A tryptophan set in an arginine-rich loop is the most distinctive residue of this site on the target, a DUF488 family protein from Actinomycetes. All structures and outcomes here are computer predictions, and no binding has been measured.

Target: MSTPKERNAEDVTADPPVVVERVYDHPTEGDGLRLFVDRLWPRGLRRDAFHFDDWAKDLAPSTELRHWYSHDVAAFSEFRERYVHELDSPTGRKAVARVQELAQGRPIVLLTATKDVSHSHAEVLAEYMLDRL

Starting binder, a 64-residue minibinder: SDLYLILFYYKNEKGNIFFIQVLFDEKGYDINIYNLSDPYATDADDYEAKTAEDVVKIIKKATQ

Folding the sequences together gives this model.
């Protein structure tokens, strides 16, 4: 005996539990799990310049993919496909599961030094994690 | 655990200037190397190491 758990549209339309912030844009200690998701440390920033709970380098694009993309907006669609493929690997899925377990149902804030957030890996990762929550 | 950061500039014998960031904790080292003298470099090369000896070897080779 198992009654399917009832869900309504308001549950699926609540504020997303995964958001993206730049490390430079008023980083504050707030609710949720703060994950730094860049491969590289932000150039020249001191250790205490922003707060994060975990440096999730295992969620960042591979070095090869990062060099290939080079923030070329024209290549963003292909970058998205390749990055999702990396996240779908056994290693990527384990990394996503690790941070979702660490979050314990709290919101996740993805922190990046990327200038163009809308064409960044962090935006792709946020979309990916929302599909897996 | 604590994450430590060392950052510095280095000029090799050819006069090329690098900016280097080393981050480390009990699990190991992350190294970011910017070649500031290369007009085609857009970001850092990144490396991982388990020992300080390997960090030195990596930096030495990458900045030749």

The tryptophan is W41, in the target loop running from R39 to R47. Nearby are the target's W55 and its helical residues K57, T63, R66 and H67. Each variant makes substitutions in the binder and is compared with the parent sequence, the best design so far.

Problem. What happens with Y to F at position 34, A to M at position 44 and E to P at position 48?

Solution. Predicted affinity is much lower, and no reliable pose emerges. In the parent, Y34 rests against target R43, A44 meets target L40 and R66, and E48 forms a salt bridge with target R39. Proline removes that charge and may disturb the fourth strand, but the three effects cannot be separated.

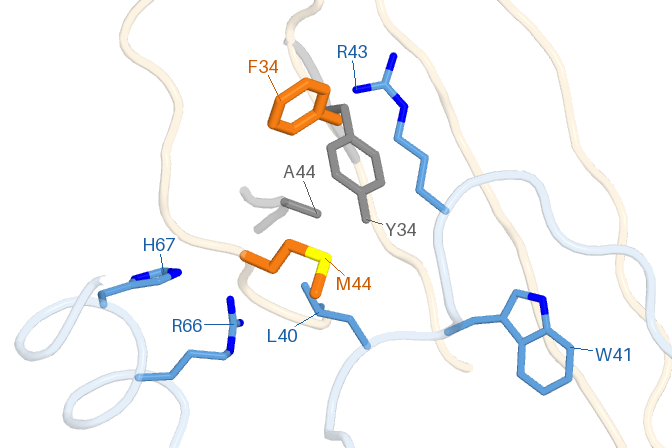
A to M at position 44 and Y to F at position 34, laid onto the parent's pose near target L40, R43 and R66, with old side chains gray, new ones orange and target residues blue. These views use one predicted model apiece and draw its polar contacts as dashes; some don't hold up in repeat predictions, and the text doesn't count them.

Problem. How does the binder fare with L to I at position 5 and N to Q at position 32?

Solution. Predicted affinity is higher, and this becomes the parent sequence. I5, on the first strand, keeps target W41 and trades R46 for R47. Q32, on the third, preserves the contact with target L40 and the hydrogen bond to the W41 backbone. Binder D30 gains a salt bridge to target R39. Neither substitution can be credited alone.

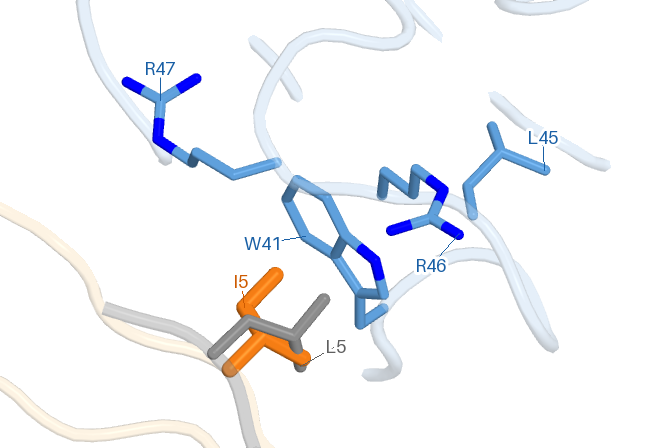
L to I at position 5, with target W41, R46 and R47.

Problem. What does L to Y at position 3 do?

Solution. It lowers predicted affinity. The loop leucine lies against target W41, R47 and W55, whereas tyrosine keeps only W55. The ring probably fits this space less well, despite a new salt bridge from binder D2 to target R47.

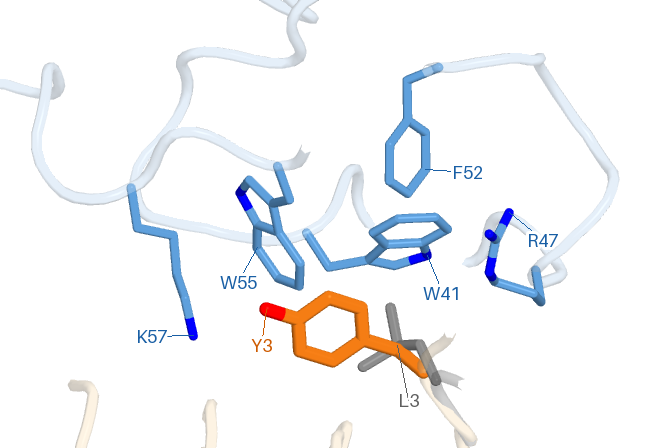
L to Y at position 3, with target W41, R47 and W55.

Problem. What follows from Q to F at position 21, L to D at position 36 and D to F at position 46?

Solution. Predicted affinity falls sharply, with no dependable placement of the binder. Phenylalanine cannot reproduce the hydrogen bonds from Q21 to the backbone of target W41 and G44, or the salt bridges from D46 to target R39 and R66. L36 only grazes target R43. The cause remains unresolved.

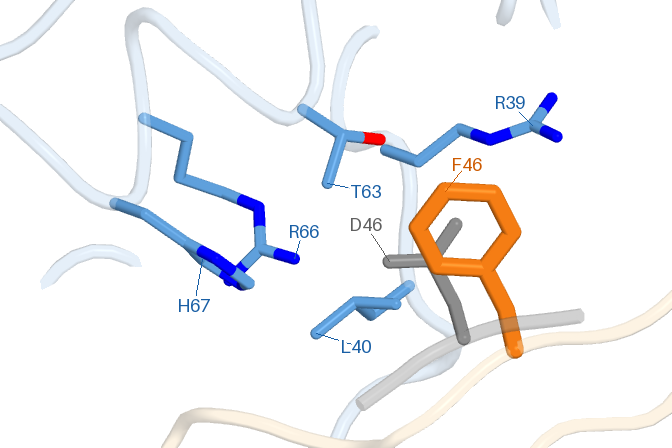
D to F at position 46, with target R39, L40 and R66.

Problem. What is the effect of F to S at position 19 with Y to Q at position 34?

Solution. Predicted affinity is lower. Both rings lie against target R43, and F19 also covers G44. Their replacements hydrogen-bond to R43 instead, which suggests that this arginine prefers broad aromatic contact.

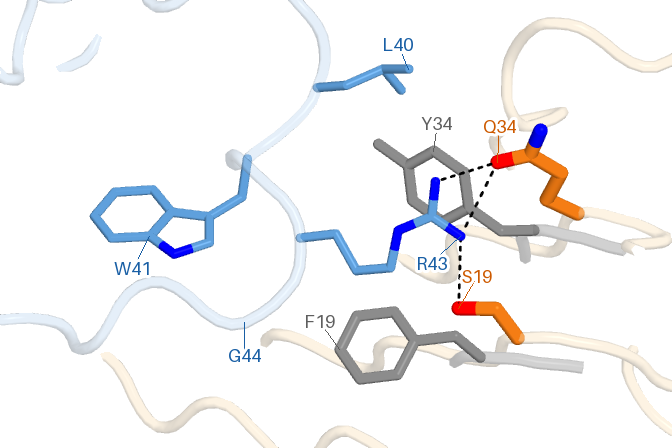
Y to Q at position 34 and F to S at position 19, with target R43 and G44.

Problem. And Y to E at position 34 alone?

Solution. Again, predicted affinity drops. Glutamate forms a salt bridge with target R43, but the ring's packing is gone. An exposed charge pair competes with water and may be worth less than the surface tyrosine buries.

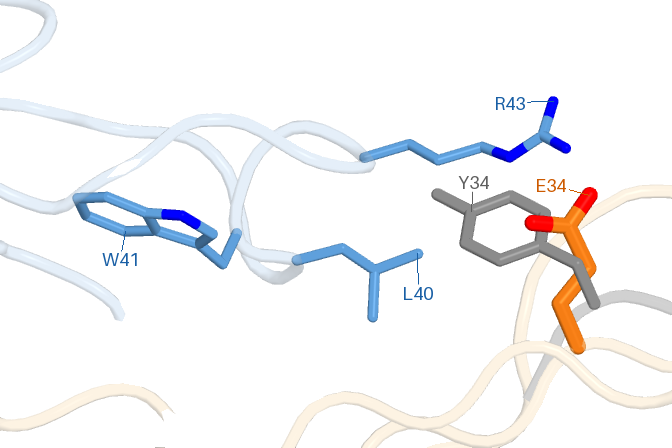
Y to E at position 34, with target L40, W41 and R43.

Problem. What comes of I to L at position 5, K to N at position 14 and I to Y at position 17?

Solution. Predicted affinity is about unchanged, so the parent stays. Leucine touches target W41 and R47 more lightly than isoleucine, while binder L3 gains a backbone hydrogen bond to R47. Positions 14 and 17 make no lasting target contact before or after.

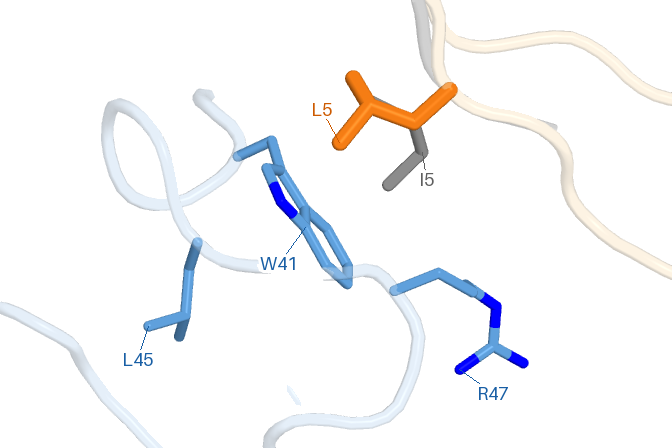
I to L at position 5, with target W41, L45 and R47.

Problem. How does Q to L at position 21 compare?

Solution. Its predicted affinity is lower. From the second strand, glutamine hydrogen-bonds to the backbone of target W41 and G44, while leucine merely brushes W41. The exposed backbone of this loop seems to need a polar partner.

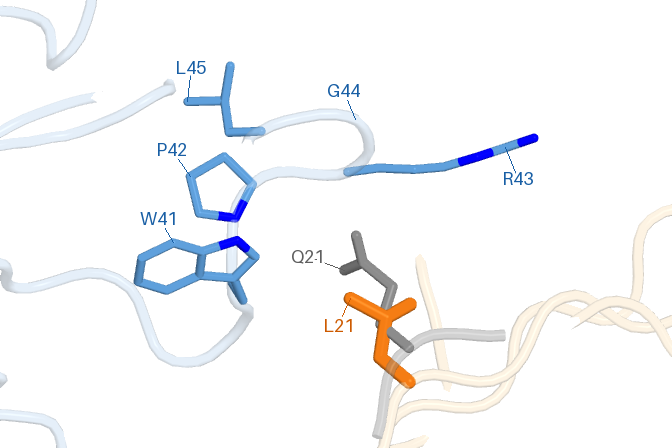
Q to L at position 21, with target W41 and G44.

Problem. What results from D to I at position 46?

Solution. Predicted affinity rises, and the variant becomes the parent sequence. Aspartate, on the fourth strand, forms salt bridges with target R39 and R66 and a hydrogen bond with T63. Isoleucine gives these up and nestles against target L40 and R39. Hydrophobic packing here may outweigh polar bonds that require stripping water from a charge.

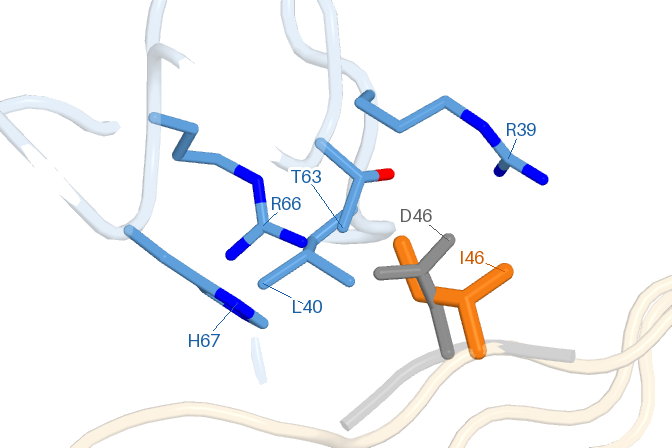
D to I at position 46, with target R39, L40, T63 and R66.

Problem. What about L to K at position 23?

Solution. Predicted affinity is far lower, and the binder has no trustworthy pose. L23, on the second strand, sits against target W41 and W55. A charge is probably costly in this hydrophobic spot, especially on so positive a surface.

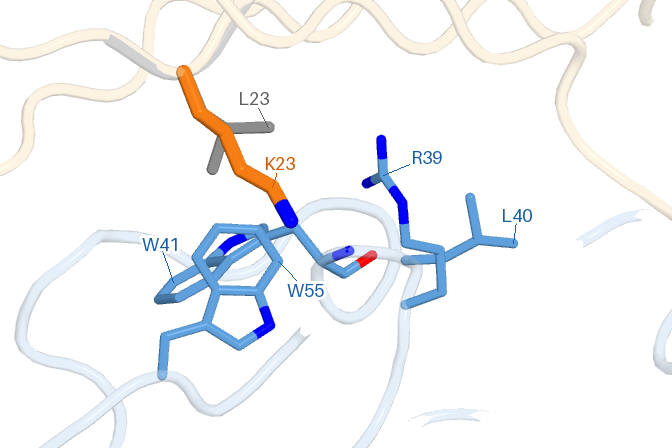
L to K at position 23, laid onto the parent's pose near target W41 and W55.

Problem. What does Q to S at position 32 change?

Solution. The variant has lower predicted affinity. Glutamine contacts target L40 and hydrogen-bonds to the W41 backbone. Serine loses the bond and hardly reaches L40, so it is probably too short.

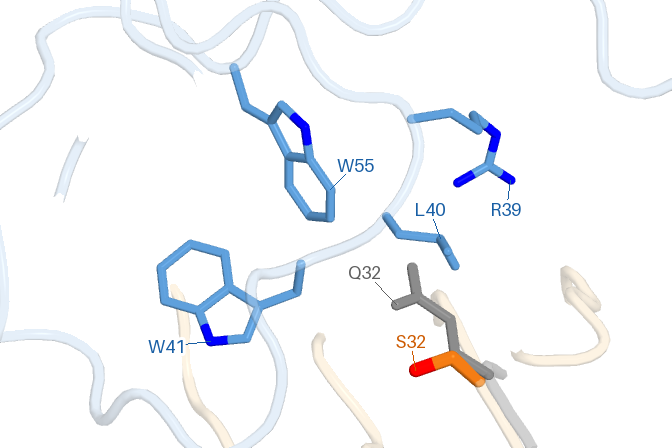
Q to S at position 32, with target L40 and W41.

Problem. How does E to Y at position 48 turn out?

Solution. Predicted affinity goes down. Tyrosine lies against target R39 and hydrogen-bonds to it, replacing glutamate's salt bridge. Unlike R43, this arginine appears to favor a charged partner, at least from this position.

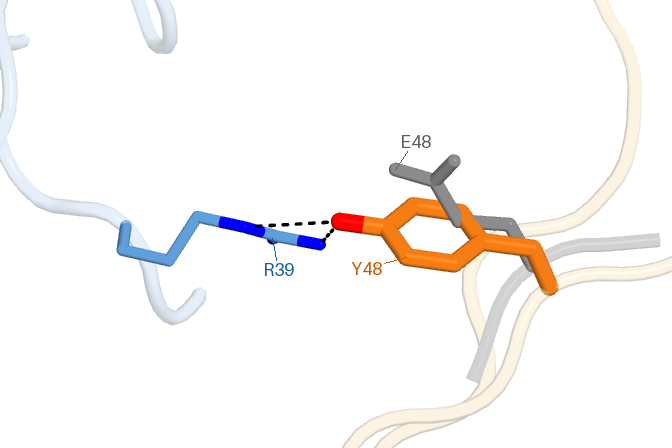
E to Y at position 48, with target R39.

Problem. What happens with I to E at position 5?

Solution. There is a large fall in predicted affinity. Glutamate gains a salt bridge to target R46 and a hydrogen bond to the R47 backbone, but leaves W41. Binder Q21 also loses its bond to W41. Hydrophobic cover for the tryptophan seems more valuable than the new polar contacts.

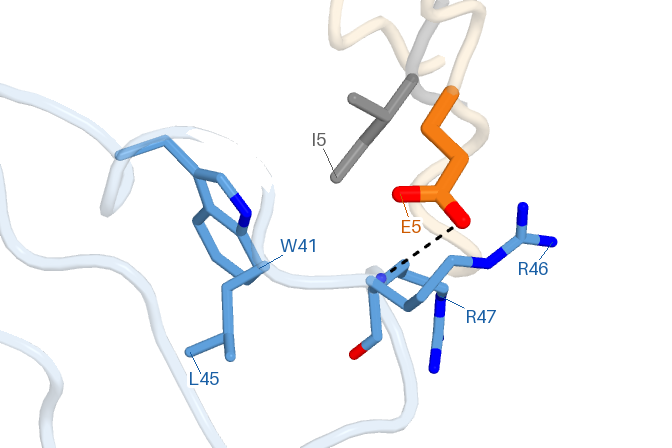
I to E at position 5, with target W41, R46 and R47.

Problem. What is the effect of D to W at position 43?

Solution. Predicted affinity holds roughly level, and the parent is kept. This binder loop residue exchanges a salt bridge with target R66 for contact with target L40 and H67 and a hydrogen bond to S70. Gains and losses apparently balance.

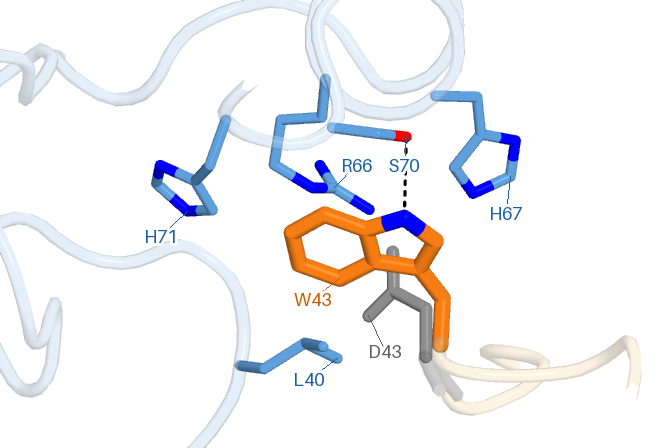
D to W at position 43, with target L40, R66, H67 and S70.

Problem. What follows from D to N at position 30 with I to T at position 46?

Solution. Predicted affinity is much lower. Neutral N30 loses the salt bridges to target R39 and K57, and the smaller T46 only skims target L40. Binder E48 also parts from R39. Either substitution could be responsible for this loss of grip.

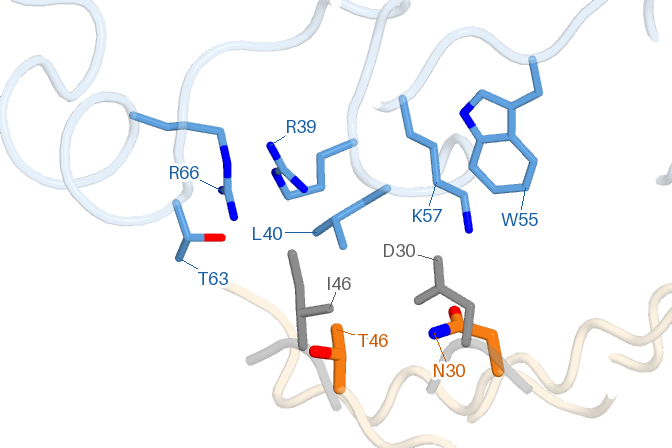
I to T at position 46 and D to N at position 30, with target R39, L40 and K57.

Problem. How does the binder fare with L to W at position 3, I to L at position 5 and D to L at position 43?

Solution. Predicted affinity drops steeply. W3 meets target W41 and R47 but loses W55, L5 keeps target W41, and L43 gives up the salt bridge to target R66. Since an earlier variant tolerates L5, the other substitutions are likelier causes.

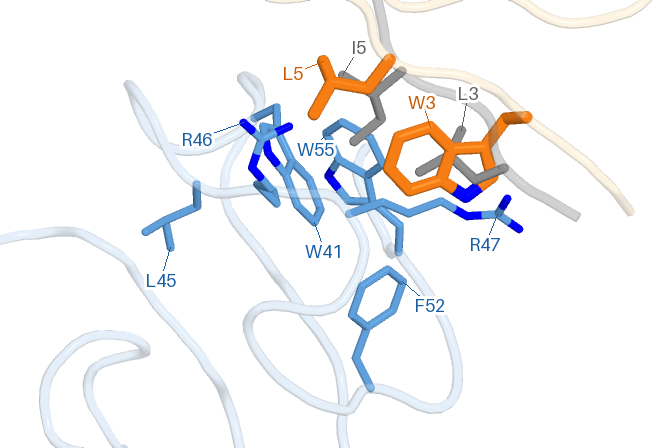
L to W at position 3 and I to L at position 5, with target W41, R47 and W55.

Problem. What comes of L to R at position 23, D to E at position 43 and I to Q at position 46?

Solution. Predicted affinity is far lower, with no credible pose. E43 retains the charge that pairs with target R66, but Q46 replaces the hydrophobic partner of target L40, and R23 brings a charge to the spot facing target W41 and W55. The lysine variant makes position 23 a suspect, without proving it.

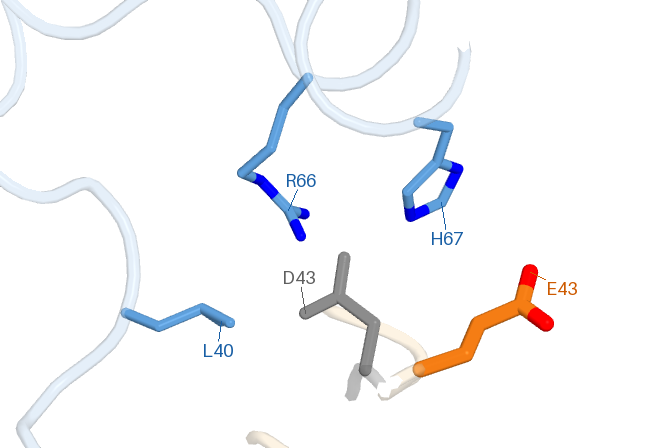
D to E at position 43, laid onto the parent's pose near target L40, R66 and H67.

Problem. What results from L to A at position 3, Q to F at position 21 and D to S at position 43?

Solution. A large loss of predicted affinity results. A3 no longer reaches target R47 or W55, and S43 offers target R66 only a hydrogen bond. F21 lies against target W41 and W55 but forfeits the hydrogen bonds to the loop backbone. Binder L23 also loses W41, so the damage may be shared.

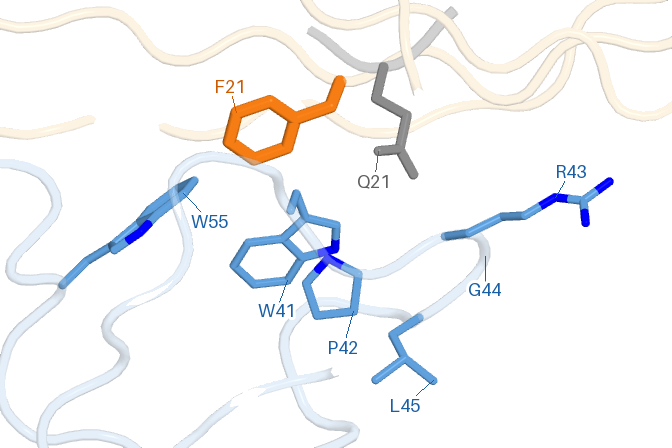
Q to F at position 21, with target W41, G44 and W55.

Problem. What happens with I to L at position 5, L to P at position 7 and E to D at position 13?

Solution. Predicted affinity is higher, and these substitutions are kept. L5 contacts target R46 as well as W41 and R47. P7 loses leucine's contact with target G44, and position 13 has no steady target contact either way. Because L5 brings no gain in earlier variants, the contacts do not readily explain this result.

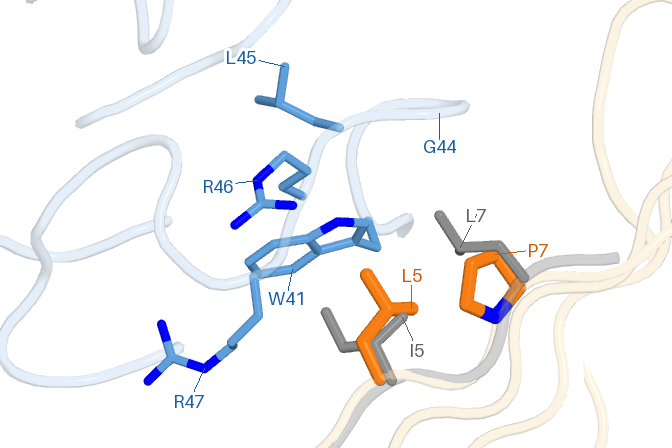
I to L at position 5 and L to P at position 7, with target W41, G44, R46 and R47.

This last variant is the best overall, with a confidently modelled interface and much higher predicted affinity than the start. It carries P7, D13, Q32 and I46, with position 5 back to leucine.

Final binder: SDLYLIPFYYKNDKGNIFFIQVLFDEKGYDIQIYNLSDPYATDADIYEAKTAEDVVKIIKKATQ

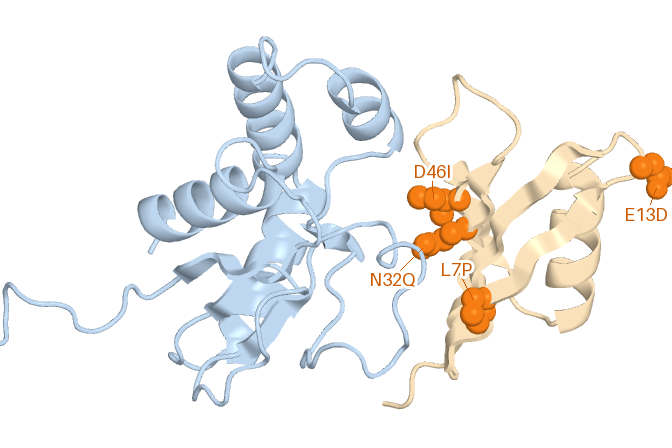
The final complex, with the target pale blue, the binder pale orange and side chains that differ from the start as orange spheres.

The predictions favor aliphatic side chains around target W41 and W55: leucine at binder positions 3 and 23, and leucine or isoleucine at 5. They favor glutamines at 21 and 32 to hydrogen-bond with the target loop's backbone, aromatic rings at 19 and 34 against target R43, and isoleucine at 46 against target L40. Acidic residues at 30 and 48 suit target R39, with D30 also reaching K57, while position 43 accepts aspartate or tryptophan. The predictions disfavor charges at 5 and 23, large rings at 3, a nonpolar residue at 21 and a short one at 32. Although the site is rich in arginine, adding a salt bridge at the expense of packing lowers predicted affinity at both 5 and 34.